Side-chain swaps in a minibinder against esterase FPY3

Target, esterase FPY3 from Fusarium mangiferae (possibly one domain of it): MRILCLHGMGTNSKVLEMQTSALRHQLSHSQSHKYEYVDGGEPMPPAPGIEAFIGQDESLAYYHPHSAKSILTAIDDLWEYIAEEGPFDGVLGFSQGASLAAMIIARAHHSDPPPFQFAIFFCAGLPYCEKSLSAGEVKFLRAEATQGPVIHVPTAHIFGKKDPDVSYSKAMTELCHPWGRVLLDHGAGHEIPRVPVETVDDMARAVEKVVTKAVIGQ

Starting minibinder, 93 residues: SEKEKIKFNAKKIKLLYKLIKEDPEITEDEEKEIIKVLRKLPREDKEEIEEAGGEHKDFAKGAFKIVDAIQDGASEDDLLKMVKALVKQAKAD

Folding the sequences together gives this model.
Amino acid sequence: MRILCLHGMGTNSKVLEMQTSALRHQLSHSQSHKYEYVDGGEPMPPAPGIEAFIGQDESLAYYHPHSAKSILTAIDDLWEYIAEEGPFDGVLGFSQGASLAAMIIARAHHSDPPPFQFAIFFCAGLPYCEKSLSAGEVKFLRAEATQGPVIHVPTAHIFGKKDPDVSYSKAMTELCHPWGRVLLDHGAGHEIPRVPVETVDDMARAVEKVVTKAVIGQ
Amino acid sequence: SEKEKIKFNAKKIKLLYKLIKEDPEITEDEEKEIIKVLRKLPREDKEEIEEAGGEHKDFAKGAFKIVDAIQDGASEDDLLKMVKALVKQAKAD
Repeated sequence: MRILCLHGMGTNSKVLEMQTSALRHQLSHSQSHKYEYVDGGEPMPPAPGIEAFIGQDESLAYYHPHSAKSILTAIDDLWEYIAEEGPFDGVLGFSQGASLAAMIIARAHHSDPPPFQFAIFFCAGLPYCEKSLSAGEVKFLRAEATQGPVIHVPTAHIFGKKDPDVSYSKAMTELCHPWGRVLLDHGAGHEIPRVPVETVDDMARAVEKVVTKAVIGQ
Repeated sequence: SEKEKIKFNAKKIKLLYKLIKEDPEITEDEEKEIIKVLRKLPREDKEEIEEAGGEHKDFAKGAFKIVDAIQDGASEDDLLKMVKALVKQAKAD
């Protein structure tokens, strides 16, 4: 499976590759994937706690969270990237990267084929309402404002109860079709755990299940 | 290629079996989603896909009975009964 990987705000592709290293190793026992990373285009202050890992590399974002124009530009740029470099089988996103992936999938929810056959969301923020962005307003897309799910591909939702923003990750699940979604609380914070091995195995099984659902739905 | 199509659909059946076995409870909504999966199976390749199923050949035969019923215009209630029986068979293995 070709998996497009989208990093969090104030990080970069190398940080995401490191964050997923234990999970990718565990998955390699049962599934063969190609992980493809794309950096955000917006310089950003480093996310808290990543300074030791980022070194002299740039800390980046896909968009500025309070700018409707910046968010729409990021959606359009990623949409064009997928058209030029795809097809991809799936998307993996952390925090802002997950929110951006969700906005792409929601934009395309009537498309056949969809841009991705599955999604893996780590510590996701809520996606924004694209109609509101087009009107110059930054508003979250919430399930209460939709008529049913807007994300129909299988989705893994991996988050931690100690994450101060976990409520956004939980709210994101309600935008996704119940059959396709797999939820995992890893018990930690705003992170992708690399230990203990049991937590990494739980995350690998959640991803495997989502990939399996995508295959049988083809 | 036709051989690749047969192997792919046999893999789908094996994966569906695994999902059913590993899920502690299959809800009615999940049964409806199983019907959607089965609707996409190529009826014209039934016998070749069943043979490629190996140890899952009986499950594959049960799945294609439901495919036949779908194409014959069976009601949703009848299809749900057939899926329940298929799930019960898989869990009894």

The site lay along the target's C-terminal helix, from Lys209 to the terminal Gln218, and took in nearby Trp179. From the binder's first helix, Leu15 and Leu19 rested on that terminal helix, while Lys12 touched target Ile216 and hydrogen-bonded to the backbone of Gln218. From its second helix, Glu30 and Glu33 met target Trp179, Val37 met Ile216, and Lys40 hydrogen-bonded to the backbone of Gly217.

Each round made one swap in the incumbent, the best binder up to that point. All structures and binding effects described here, however plausible, were computed and not measured.

1. Leu15→Trp was predicted to bind more weakly than the starting design and was dropped. The leucine, in the first helix, had fitted against target Thr212, Val215 and Ile216, whereas the tryptophan variant could not be placed reliably on the target. The indole was probably too bulky for a spot where two helices lay close together.

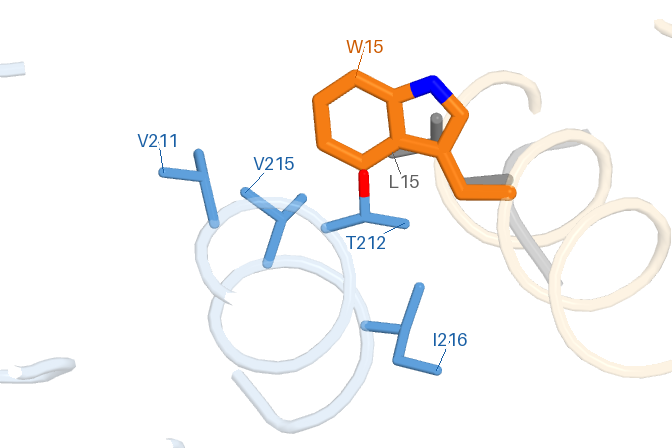
Leu15→Trp beside target Val211, Thr212, Val215 and Ile216, with the old side chain in gray, the new one in orange and target residues in blue. In every panel, a dashed line is a polar contact in that particular model; the text follows the consensus of the predictions, so the two can differ.

2. Glu33→Gln left predicted binding about the same, and the incumbent stayed. The glutamate, in the second helix, had leaned on target Trp179. With glutamine the binding geometry was uncertain, so contacts offered no explanation, but removing the charge at nearly constant size brought no evident gain.

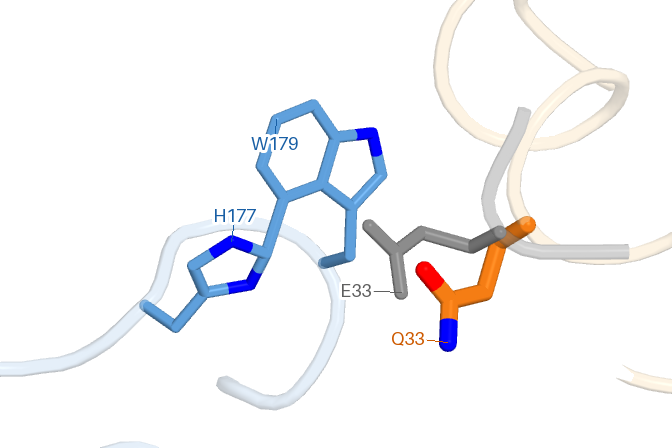
Glu33→Gln with target His177 and Trp179.

3. With Val37→Phe, the binder was predicted to bind more weakly, so valine was retained. It had reached from the second helix to target Ile216, and no dependable arrangement of the complex emerged after the swap. A compact aliphatic group may have fitted beside the isoleucine where a rigid ring could not.

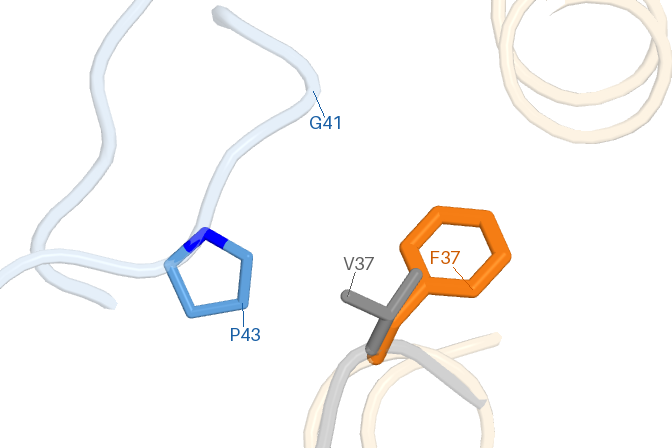
Val37→Phe, with the old binder laid onto the new pose and target Gly41 and Pro43 drawn.

4. Glu33→Met made no appreciable difference to predicted binding and was not kept. Methionine held on to target Trp179 and also reached Ile216. Elsewhere, binder Asp23 met target Lys209, and binder Glu22 gained a backbone hydrogen bond with Arg205 but approached the like-charged Glu208. Binder Leu15, Leu19 and Glu30 lost touch with target Ile216, Thr212 and Trp179, respectively, so gains and losses may have cancelled.

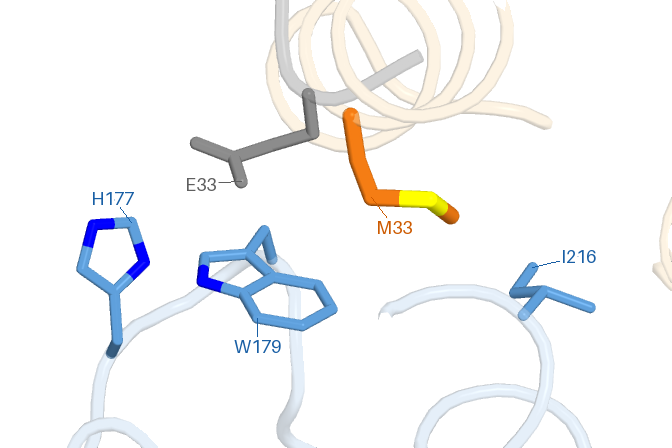
Glu33→Met with target His177, Trp179 and Ile216.

5. Lys40→Tyr gave a design predicted to bind more weakly, and it was set aside. The lysine, in the second helix, had hydrogen-bonded to the backbone of target Gly217. The tyrosine variant had no well-defined position on the target, which left open whether the missing amine or the added ring was responsible.

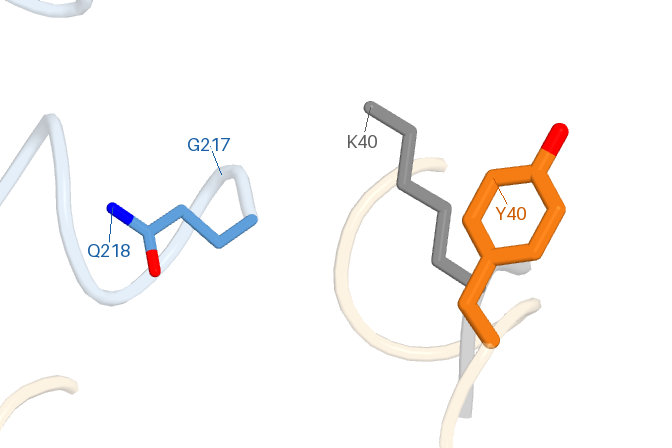
Lys40→Tyr with target Gly217 and Gln218.

6. Lys40→Glu was also predicted to bind more weakly, and lysine stayed. Again the docking was uncertain. A carboxylate cannot donate a hydrogen bond to a backbone carbonyl, and together with the previous round this suggested that the starting interface depended on the lysine's link to target Gly217.

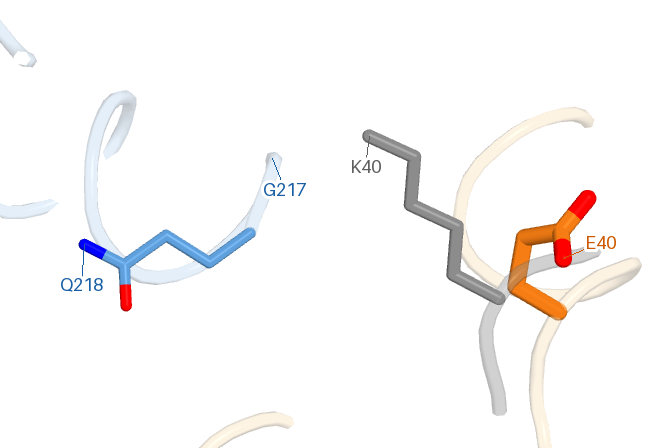
Lys40→Glu with target Gly217 and Gln218.

7. After Ala85→Lys, predicted binding was essentially unchanged, as was the incumbent. This position in the fifth helix made no lasting contact with the target as either residue. Binder Ile34 picked up target Trp179 while binder Leu19 slipped off Lys209 and Thr212, with no apparent net effect.

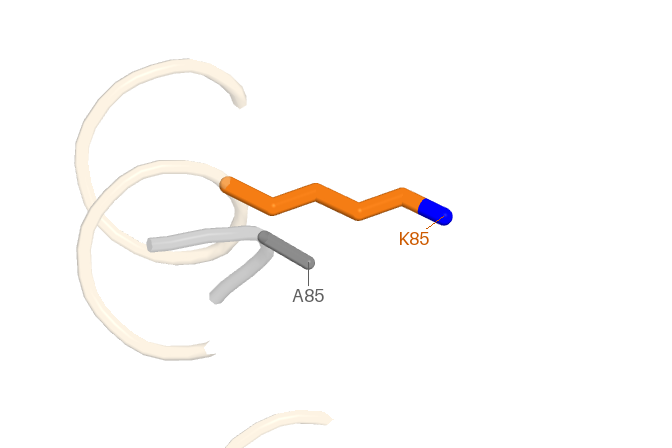
Ala85→Lys, with no target residue close enough to be drawn.

8. Asp58→Lys was predicted to bind about as tightly as the incumbent and was not adopted. Neither side chain engaged the target from this position in the fourth helix, which probably explained why a charge reversal mattered so little. Binder Leu15 lost target Ile216, and binder Leu19 lost Lys209 and Thr212, at no evident cost.

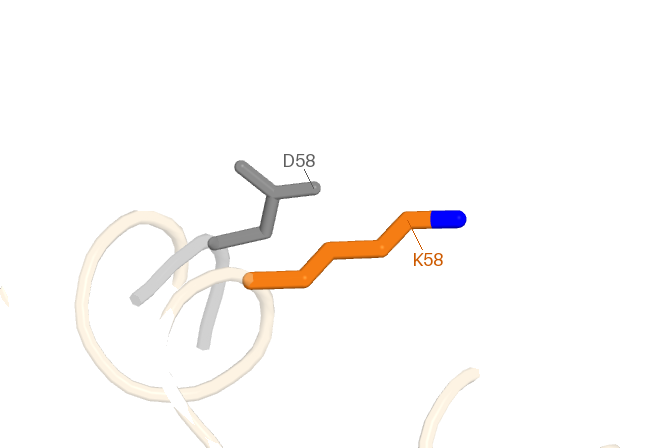
Asp58→Lys, with no target residue near enough to show.

9. Glu33→Phe was predicted to bind more tightly and became the incumbent. Where glutamate had touched only target Trp179, the phenyl ring lay against Trp179, Lys213, Ile216 and Gly217. Binder Glu30 traded its contact with Trp179 for a salt bridge to target Lys209, and binder Leu16 and Asp29 reached Ile216 and Pro178, respectively. Since glutamine and methionine had not helped, the gain seemed to need more than neutrality or hydrophobicity, most likely a flat ring spanning the space between the tryptophan and the terminal helix.

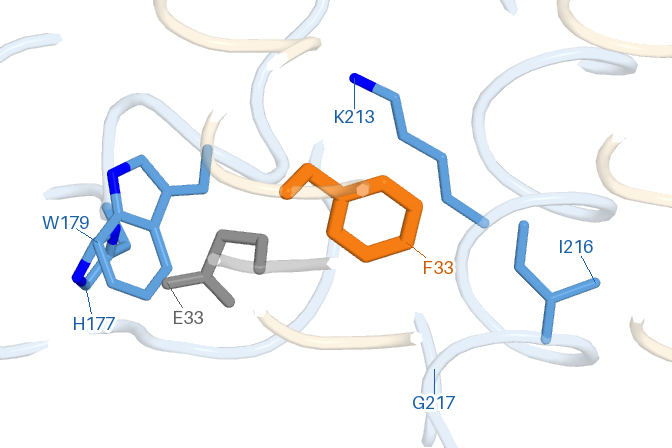
Glu33→Phe with target His177, Trp179, Lys213, Ile216 and Gly217.

10. Glu30→Asp, made on the Phe33 design, was predicted to bind more tightly still and was carried forward. Both acids formed salt bridges from the second helix to target Lys209 and Lys213, so the contacts did not account for the difference. Aspartate, shorter by a methylene, may have given up less freedom in holding the same pairing.

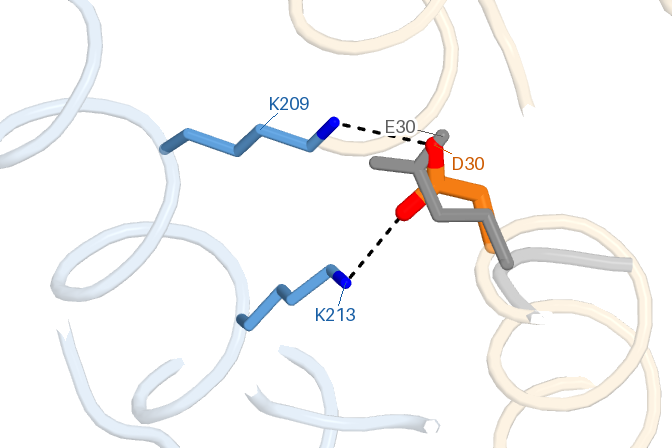
Glu30→Asp with target Lys209 and Lys213.

11. With Phe33→Tyr, the design was predicted to bind far more tightly, and it took over as incumbent. The ring stayed against target Trp179, Lys213 and Ile216, now touched Gly180 in place of Gly217, and gained a hydrogen bond to the backbone of Lys213. Binder Leu16 lost its contact with Ile216. The added hydroxyl was the likely source of the gain, anchoring an already well-seated ring to the target's main chain.

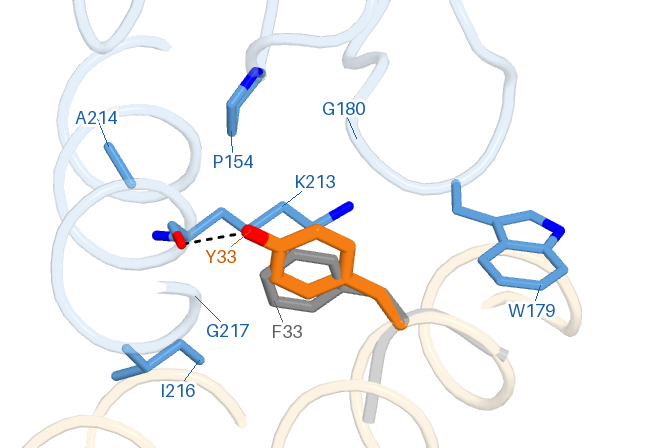
Phe33→Tyr with target Pro154, Trp179, Gly180, Lys213, Ala214, Ile216 and Gly217.

12. Lys36→Asp was predicted to bind far more weakly and was discarded. Both residues touched target Trp179 from the second helix, but after the swap binder Tyr33 lost Gly180 and Ile216, and new contacts from binder Phe8, Leu16 and Leu19 did not compensate. A long, positive side chain generally suits an electron-rich indole better than a short acid does, and the lysine may also have helped keep the tyrosine seated.

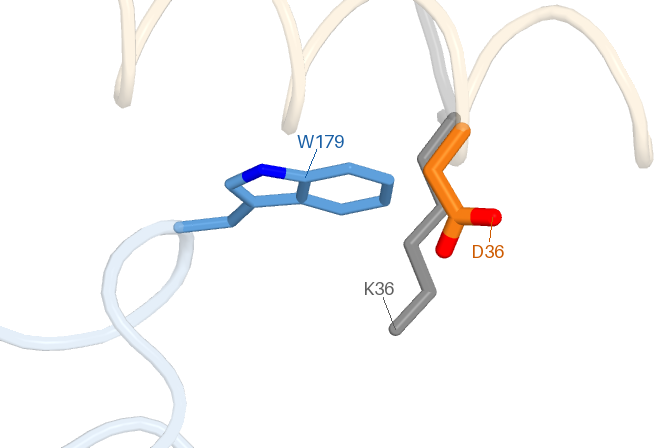
Lys36→Asp with target Trp179.

13. Lys40→Glu, now made on the design carrying Asp30 and Tyr33, left predicted binding about level and was not kept. The hydrogen bond to target Gly217 disappeared, and glutamate found no regular partner. Binder Phe8 met target Gln218, and binder Glu22 moved away from Glu208. The contrast with round 6 suggested that an interface better anchored elsewhere depended less on Lys40.

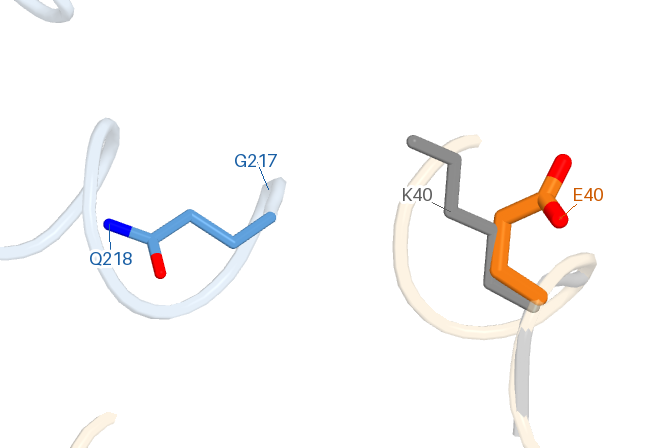
Lys40→Glu alongside target Gly217 and Gln218.

14. The Asp23→Glu variant was predicted to bind far more weakly, so aspartate stayed. From the loop after the first helix, either acid lay against target Lys209 and formed a salt bridge with it. However, binder Asp30 lost its own bridge to Lys209, binder Leu19 shifted from Thr212 to Lys209 and Lys213, and binder Lys12 gained a hydrogen bond to the Ile216 backbone. The extra methylene may have upset an arrangement in which two aspartates shared one lysine.

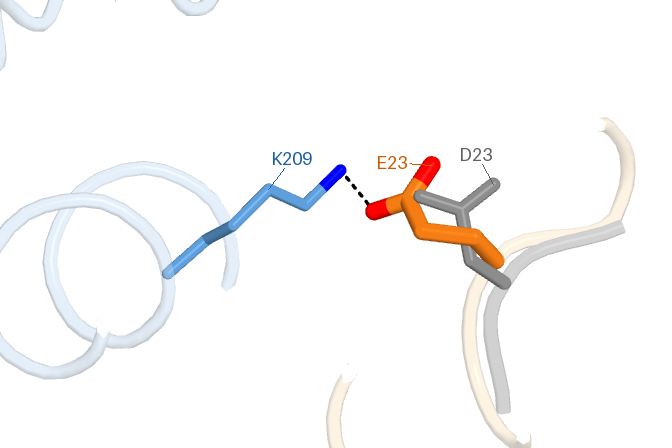
Asp23→Glu, with the old binder laid onto the new pose and target Lys209 drawn.

15. Tyr33→Trp was predicted to bind much more weakly, and the incumbent stood. Tryptophan still touched target Trp179, Lys213 and Ile216, but lacked the Gly180 contact and the hydrogen bond to the Lys213 backbone. Binder Leu15 also came off target Val215, and binder Asp23 no longer lay snugly against Lys209. The larger ring apparently could not reproduce the hydroxyl's geometry and disturbed the surrounding fit.

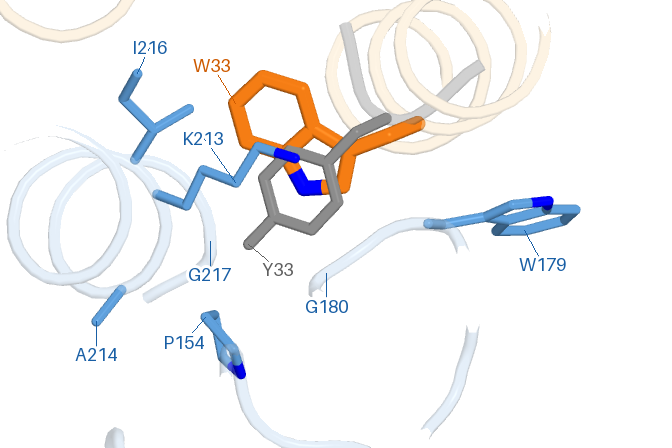
Tyr33→Trp with target Pro154, Trp179, Gly180, Lys213, Ala214, Ile216 and Gly217.

16. Leu15→Gln produced little change in predicted binding and was not taken up. Glutamine kept the contact with target Val215 but lost Ile216. Binder Phe8, Leu16 and Leu19 gained target Gln218, Ile216 and Lys209, respectively, perhaps making up the loss. Position 15 seemed to tolerate polarity better than bulk, although tryptophan had been tried only in the starting design.

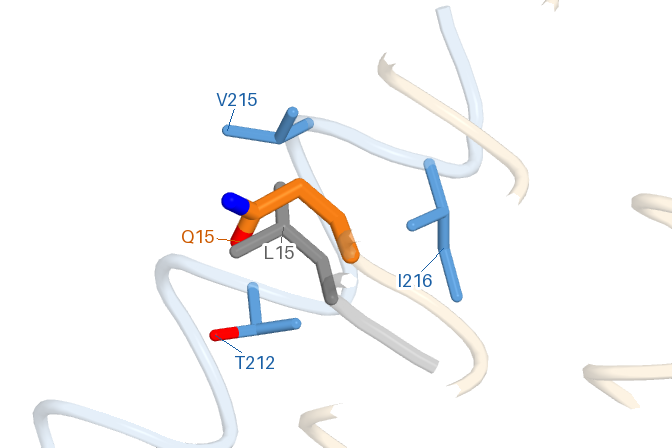
Leu15→Gln with target Thr212, Val215 and Ile216.

The best design overall came from round 11. It carried Glu30→Asp and Glu33→Tyr, had a confidently modelled interface, and was predicted to bind far more tightly than the start.

Final sequence: SEKEKIKFNAKKIKLLYKLIKEDPEITEDDEKYIIKVLRKLPREDKEEIEEAGGEHKDFAKGAFKIVDAIQDGASEDDLLKMVKALVKQAKAD

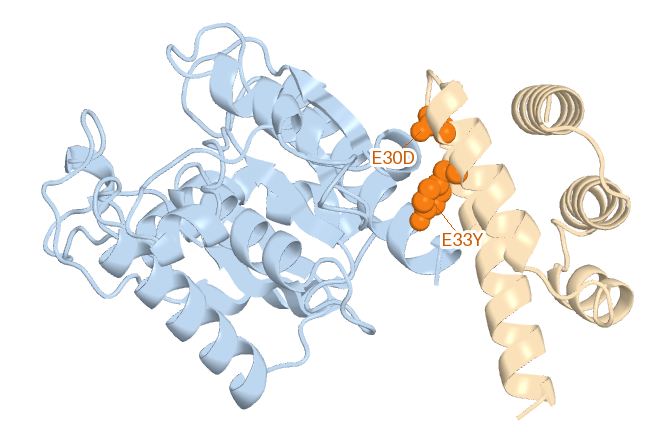
The whole final complex, with the target in pale blue, the binder in pale orange and the side chains that differ from the start as orange spheres.

Above all, the predictions favored a tyrosine at binder position 33, with its ring among target Trp179, Gly180, Lys213 and Ile216 and a hydrogen bond to the Lys213 backbone. Phenylalanine gave part of that benefit, while glutamine and methionine gave none. They also favored short acids facing the target's lysines, with binder Asp23 paired to Lys209 and Asp30 to both Lys209 and Lys213, and they preferred lysine to aspartate at binder position 36, beside target Trp179. Modestly sized side chains at binder positions 15 and 37 suited the surface around target Val215 and Ile216. Binder Lys40 appeared important in the starting interface but replaceable in the improved one.

The predictions argued against large aromatics at binder positions 15 and 37, tryptophan at 33, aspartate at 36 and a longer acid at 23. Charge changes away from the interface, at positions 58 and 85, offered no predicted benefit.